# Substitutions in a minibinder against a Weissella MarR family protein

The target was a MarR family protein from Weissella: MTNREELFMTAYMDVVEKFMQLNRRAVTTQFQDYKHAEVETVALVGQLDQPNVTELAEATGMTRGGVTKLMNKLVEKDLVVAFQKPANKKERYFRLTESGEELNRRHEALHNDIYARDEAIFATLSDTELNQMLAFAQTLTDHFDDRLQQDKD

The starting minibinder was: DLLKFIYSSMDRTQGFLELAEESEENGDDDEPYFTKEQTDKLRIILFVLPILYFIVLIIERKQ

The two are predicted to dock like this:
Amino acid sequence: MTNREELFMTAYMDVVEKFMQLNRRAVTTQFQDYKHAEVETVALVGQLDQPNVTELAEATGMTRGGVTKLMNKLVEKDLVVAFQKPANKKERYFRLTESGEELNRRHEALHNDIYARDEAIFATLSDTELNQMLAFAQTLTDHFDDRLQQDKD
Amino acid sequence: DLLKFIYSSMDRTQGFLELAEESEENGDDDEPYFTKEQTDKLRIILFVLPILYFIVLIIERKQ
């Protein structure tokens, strides 16, 4: 590995770390009264439109017990309400309260602001630079995909 | 649309990984939010998604 390759990898990892730190700070600053996972779950309830525990577990990768624990906290904070549907009284369904809807709107607005924040810097790349970055990303994707298939075996 | 989807995925993964890591620290053994396997998947996803986000951001800007 050349010195320039090492410099590139180090610089790229630093960029990723700073990007994630900046995004995390934006969320925590805007939503001081809530954990990040609570905000994301409110957004997910809005997106899925009245999900039950099973649907939330599938969408989040959480255990069903974990979903129940988190949703109870959101009900306590008046961000969601639990209800039953007449056709299925054994399942708990959730919808956003008015406070939950407002939180979701603020979350969507923050995402749009972050997207706009970064758009201008990437406008400076040439077609050649872009094509080289895409080729490298494909090479990495293929490499990681190959490794993931080996682990399944 | 694709950028918004990828960013939302990163933001969601970051939030849930924070929850998973807090749960592990506190020794919440009876009802963990995520299994260890699920937590490890979140770590991998959060490593990969920023790469994809920057690539798509560049592509969409050239259109």

All structures and binding changes described here were computed, not measured.

1. The first candidate carried Y7L, and its predicted hold on the target was neither tighter nor looser than that of the starting design, which remained the parent sequence. In binder helix 1, Tyr7 had rested against target Asn23, His111 and Ile114. Leucine kept the latter two, which apparently sufficed.

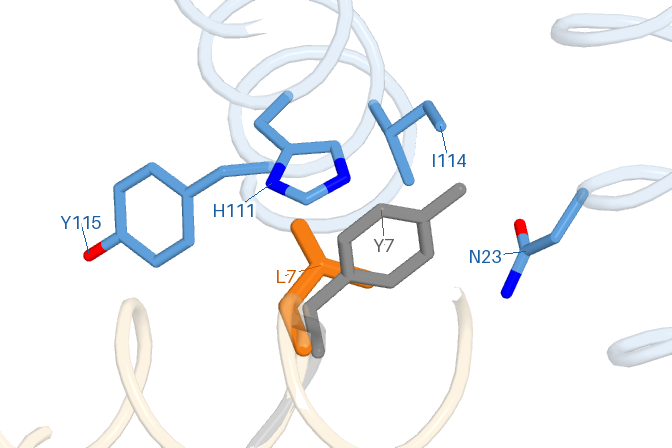
Y7L, with the old side chain in gray, the new in orange, and target Asn23, His111, Ile114 and Tyr115 in blue. Throughout, dashed lines are the polar contacts of just the one model drawn; the discussion ignores those that don't recur across predictions.

2. The F34L/Y53I/L57Y candidate was expected to bind less avidly than the parent sequence and was dropped. Binder loop residue Phe34 had covered target Gly61 and Met62, while Tyr53 and Leu57 in binder helix 2 met target Phe19 and Phe122, respectively. The candidate could not be placed reliably, so the loss could not be traced to particular contacts.

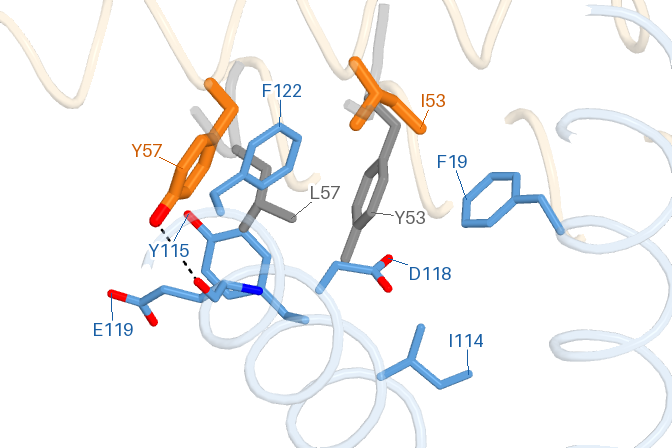
L57Y and Y53I near target Phe19, Asp118, Glu119 and Phe122.

3. Y7F/F16L/E60R appeared to leave predicted affinity far higher, and this candidate became the parent sequence. Binder Phe7 kept the tyrosine's partners and added target Phe19 and Tyr115, a largely aromatic setting. Binder Leu16 retained target Thr60 and Met62 but gave up Ala37 and Glu40, while binder Arg60 found no steady partner. Hydrogen bonds from binder Ser8, Asp11 and Arg12 were lost despite the gain, which could not be assigned to any one substitution.

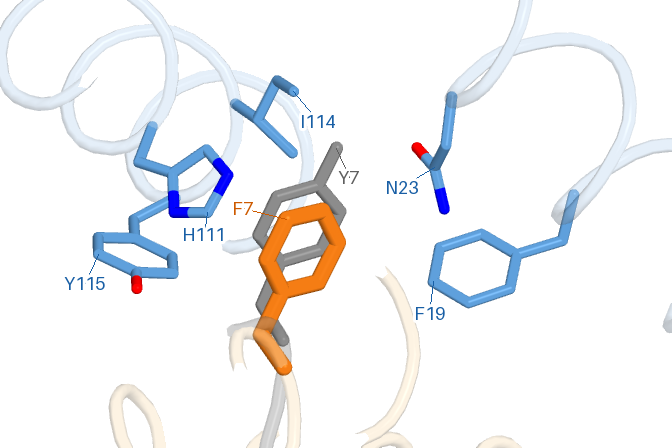
Y7F among target Phe19, Asn23, His111, Ile114 and Tyr115.

4. For D11S, modelled affinity rose, and the substitution joined the parent sequence. In binder helix 1, Asp11 had hydrogen-bonded to target His36 and His111 but sat close to the negative charge of target Glu40. Serine lost the His111 bond, kept those to His36 and bonded to Glu40 itself. Exchanging repulsion for a hydrogen bond probably explained the gain.

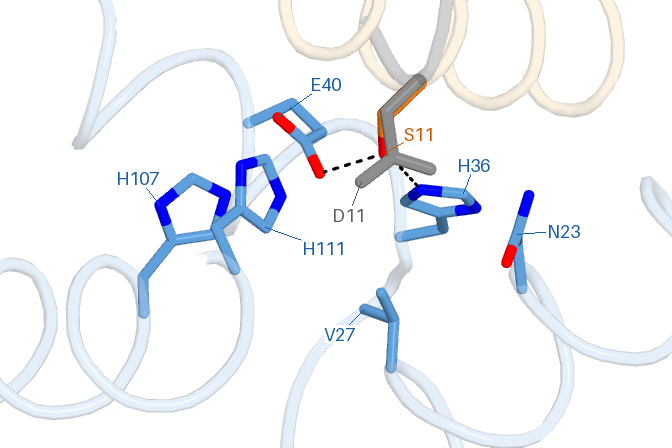
D11S beside target His36, Glu40, His107 and His111.

5. For predicted binding, F7Y/D29E/R60K was strongly detrimental, and it was discarded. Binder Tyr7 kept the phenylalanine's neighbours, but the salt bridges from binder Asp29 to target Lys69 and from binder Arg60 to target Glu119, both present in the current parent, disappeared. Since the charges were conserved, side-chain length and geometry may have mattered.

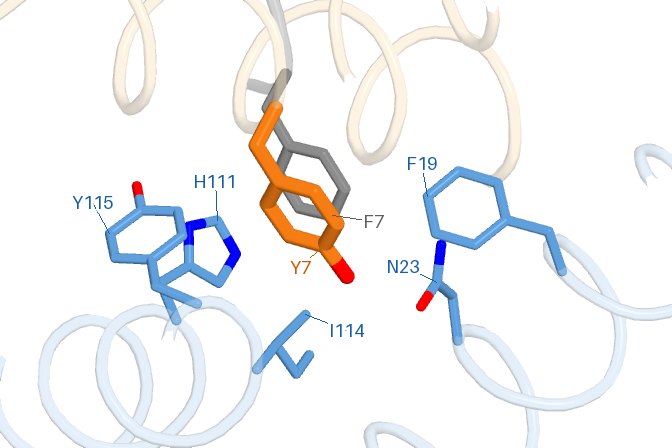
F7Y among target Phe19, Asn23, His111, Ile114 and Tyr115.

6. With I51F, the computed hold on the target was essentially unchanged, and the parent sequence stood. Both side chains in binder helix 2 lay against target Tyr12. A new backbone hydrogen bond there, and added packing of binder Phe47 against target Met9 and Met13, brought no evident benefit.

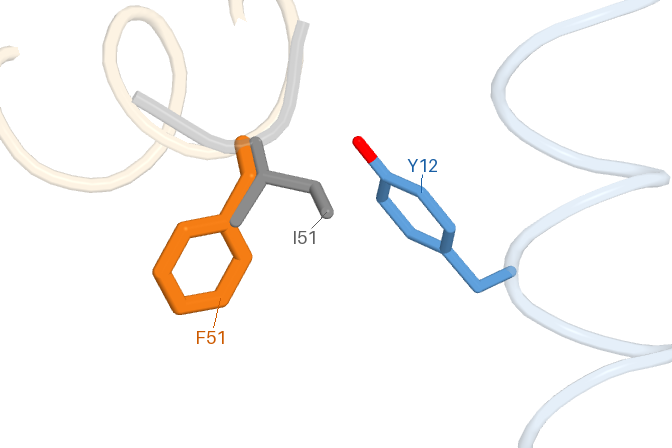
I51F beside target Tyr12.

7. The Q14I/Y33L/Q38H candidate was predicted to bind less avidly and was not kept. In the binder loop, Leu33 preserved the backbone pairing with target Thr63 and contact with Gly66, but lost the tyrosine's packing against Met62, Lys69 and Leu70 and its hydrogen bond to Lys73. Binder Ile14 could not hydrogen-bond to the target Met20 backbone as glutamine had. These losses plausibly outweighed new contacts from binder Ile14 and His38 to target Arg24 and Gly61, respectively.

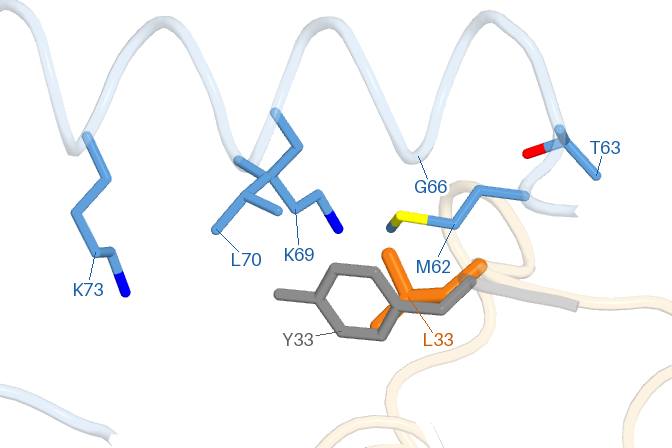
Y33L with target Met62, Thr63, Gly66, Lys69, Leu70 and Lys73.

8. M10Y/N26R/P50T seemed to leave computed affinity where it was, so the parent sequence stayed. Binder Tyr10 traded target Met20 for Asn23, and binder Thr50 lost target Val16, but both still touched target Phe19. Binder Arg26 approached the like charge of target Lys35. New contacts elsewhere, including a hydrogen bond from binder Ser11 to target His111, may have compensated.

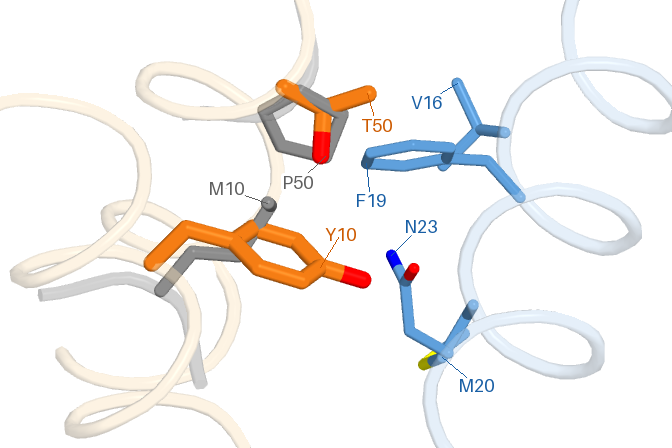
M10Y and P50T near target Val16, Phe19, Met20 and Asn23.

9. For F47V, predicted affinity stayed level, and the substitution was not adopted. Binder Phe47 had only grazed target Tyr12, and valine made no lasting contact, suggesting that the ring contributed little.

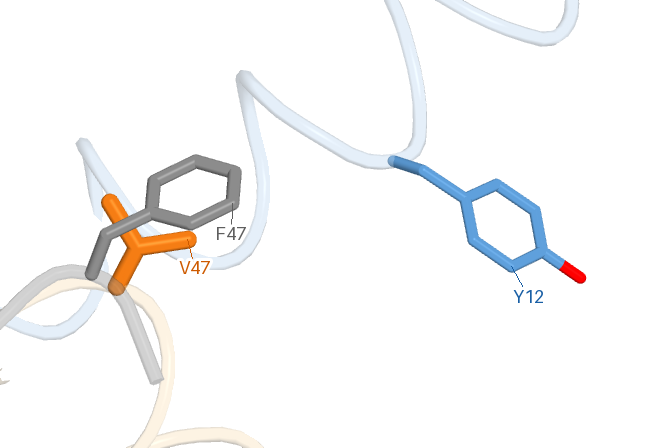
F47V near target Tyr12.

10. As far as modelled binding went, F7Y alone was neutral, and binder Phe7 stayed. Tyrosine kept the same packing and added a hydrogen bond to target Asn23. This pointed to D29E, R60K or the combination as the cause of candidate 5's loss, and cast doubt on Y7F as the source of candidate 3's gain.

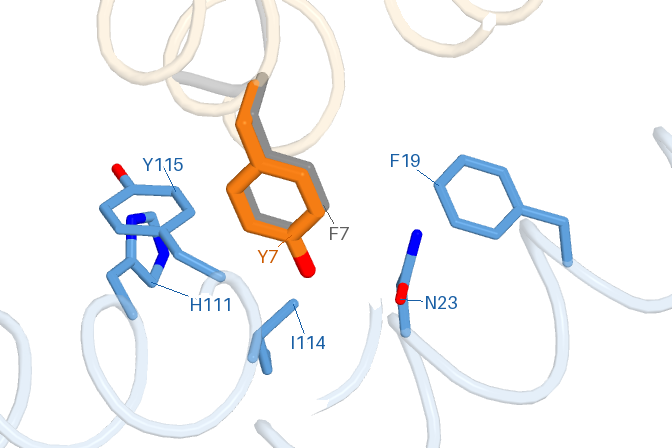
F7Y with target Phe19, Asn23, His111, Ile114 and Tyr115.

11. The next change, L42H/L57H/K62I, neither tightened nor loosened the predicted hold and was set aside. Binder His42 hydrogen-bonded to the target Thr60 backbone, binder His57 kept leucine's contacts with target Asp118, Glu119 and Phe122, and binder Ile62 settled against target Leu130. Extra contacts along binder helix 2 again gave no net advantage.

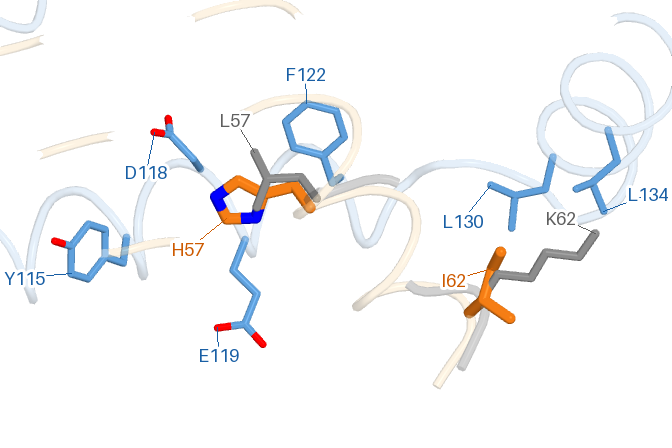
L57H and K62I near target Asp118, Glu119, Phe122, Leu130 and Leu134.

12. The S8Q candidate was expected to bind much like the parent sequence, which was retained. Binder Ser8 had merely brushed target Glu40, His111 and Tyr115. The longer glutamine also reached target Gln47, but engaged none of them closely.

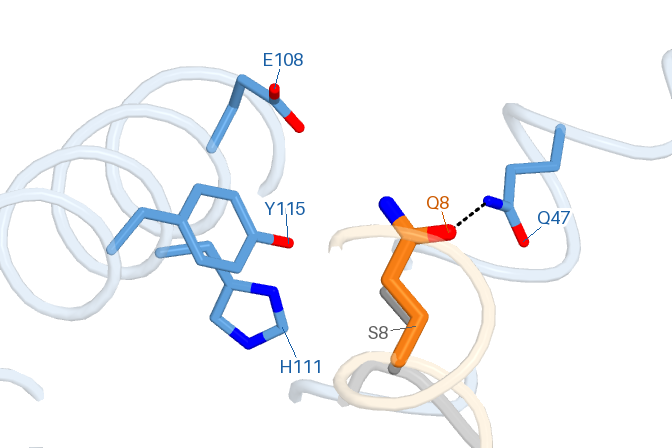
S8Q near target Gln47, Glu108, His111 and Tyr115.

13. E31L apparently left modelled affinity unchanged and was not carried forward. Either residue in the binder loop lay against target Gly65 and made a backbone hydrogen bond to target Lys69, interactions that did not require a carboxylate.

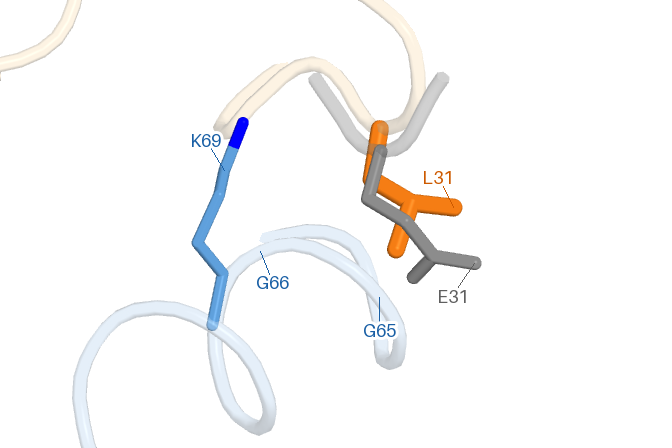
E31L beside target Gly65, Gly66 and Lys69.

14. For K62G, computed affinity held level, and the parent sequence stood. Near the binder's C terminus, Lys62 had only skimmed target Leu130 and Leu134, so there was probably little to lose when glycine made no steady contact.

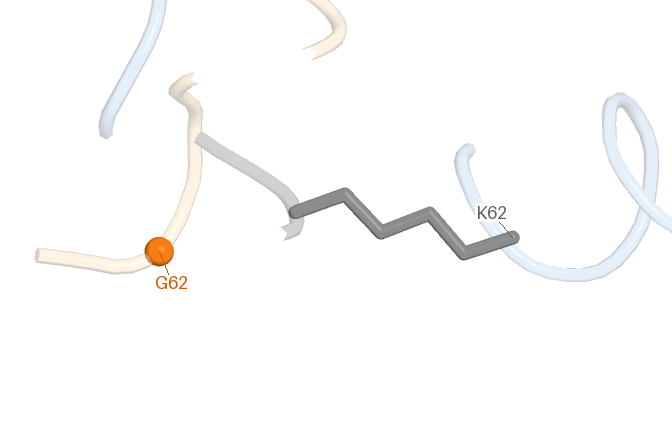
K62G, with the old binder superimposed on the new pose.

15. In terms of predicted binding, Y53L was severely detrimental and was rejected. Binder Tyr53 had lain against target Phe19 and Asp118 and hydrogen-bonded to the latter. Leucine maintained none of this, and the binder shifted, its Phe7 losing target Asn23 and Tyr115 and its Met10 losing target Met20. A ring tipped with a hydroxyl seemed to suit this mixed aromatic and acidic patch and to anchor the pose. Losing it may also have hurt candidate 2.

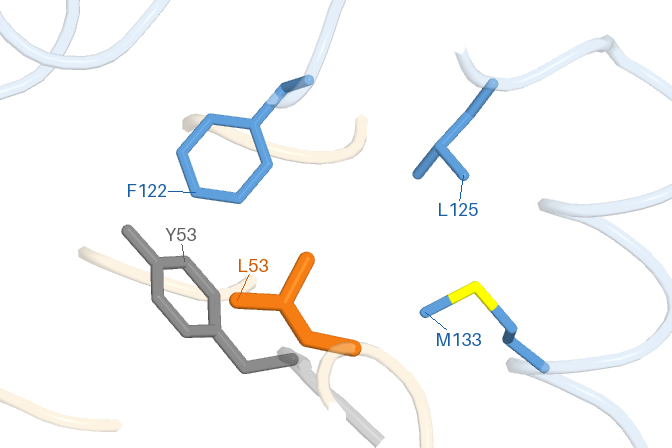
Y53L, with the old binder superimposed on the new pose and target Phe122, Leu125 and Met133 shown.

16. With S11H/E31Y/F34V, the modelled hold was far looser, and the candidate was dropped. Binder His11 pressed against target Asn23, His36 and Glu40 without serine's hydrogen bond to Glu40, and binder Phe7 lost target Phe19 and Asn23. Binder Tyr31 kept the glutamate's contacts, whereas binder Val34 lost target Gly61. Crowding at binder position 11 and thinner loop packing were both plausible causes.

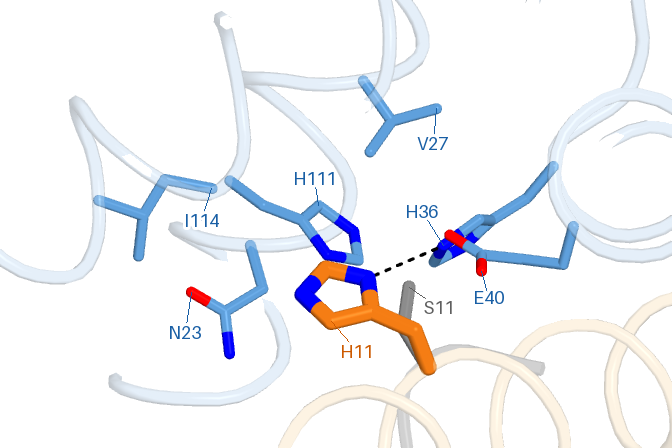
S11H among target Asn23, Val27, His36, Glu40 and His111.

17. The R12N/Q14E/L16V candidate was predicted to bind far less avidly and was discarded. Binder Arg12 had contacted target Glu40 and Leu44, binder Gln14 target Met20 and His36, and binder Leu16 target Thr60 and Met62. No dependable pose emerged, so blaming shorter side chains or a more negative helix near target Glu40 remained conjecture.

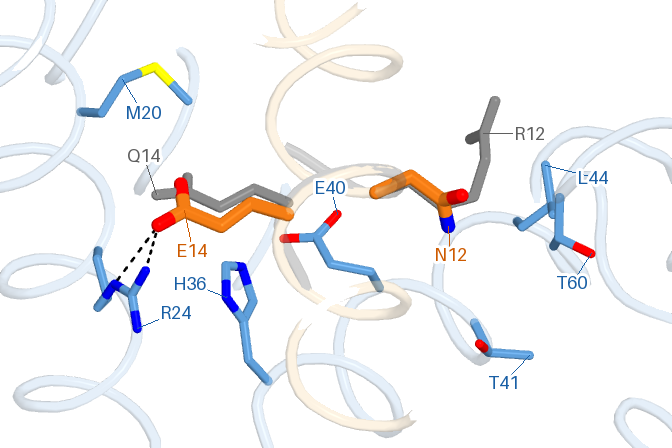
Q14E and R12N near target Met20, Arg24, His36, Glu40 and Leu44.

18. E22Q seemed to leave predicted affinity where it was, and the parent sequence was kept. Binder Glu22 had formed a salt bridge with target Lys35, which glutamine touched only lightly. Salt bridges often yield little net energy because water competes for the charges, and that may have applied here.

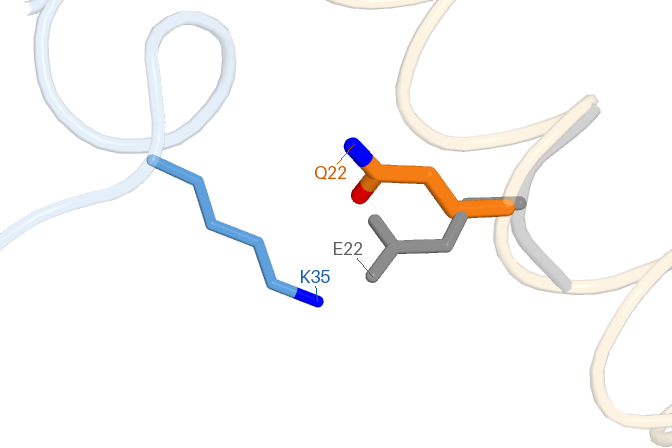
E22Q beside target Lys35.

The best design was candidate 4, carrying Y7F/D11S/F16L/E60R and predicted to bind far better than the start: DLLKFIFSSMSRTQGLLELAEESEENGDDDEPYFTKEQTDKLRIILFVLPILYFIVLIIRRKQ

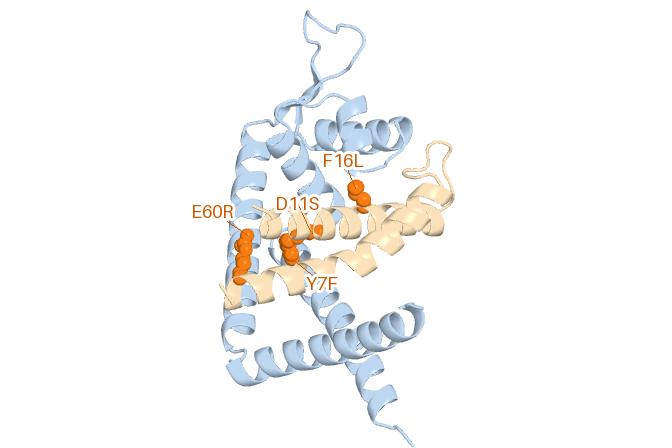
The final complex, with the target pale blue, the binder pale orange and side chains that differ from the start as orange spheres.

In binder helix 1, the predictions favored a small, neutral hydrogen-bonding residue at position 11, facing target His36 and Glu40. Either phenylalanine or tyrosine served at binder position 7, against target Phe19, His111, Ile114 and Tyr115, and leucine was tolerated in the starting design. In helix 2, the clearest preference was for binder Tyr53 between target Phe19 and Asp118, with binder Phe54 and Ile58 supplying untested hydrophobic packing against target Phe122.

Combined substitutions gave less direct support for keeping binder Arg12, Gln14 and Leu16, the loop aromatics Tyr33 and Phe34 around target Met62, and the salt bridges from binder Asp29 and Arg60 to target Lys69 and Glu119. The predictions argued against aspartate, and possibly bulk, at binder position 11, against aliphatic replacements for Tyr53 and perhaps the loop aromatics, and against assuming that equal charges are interchangeable. The single substitutions tried at binder positions 8, 22, 31, 47, 51 and 62 made little predicted difference.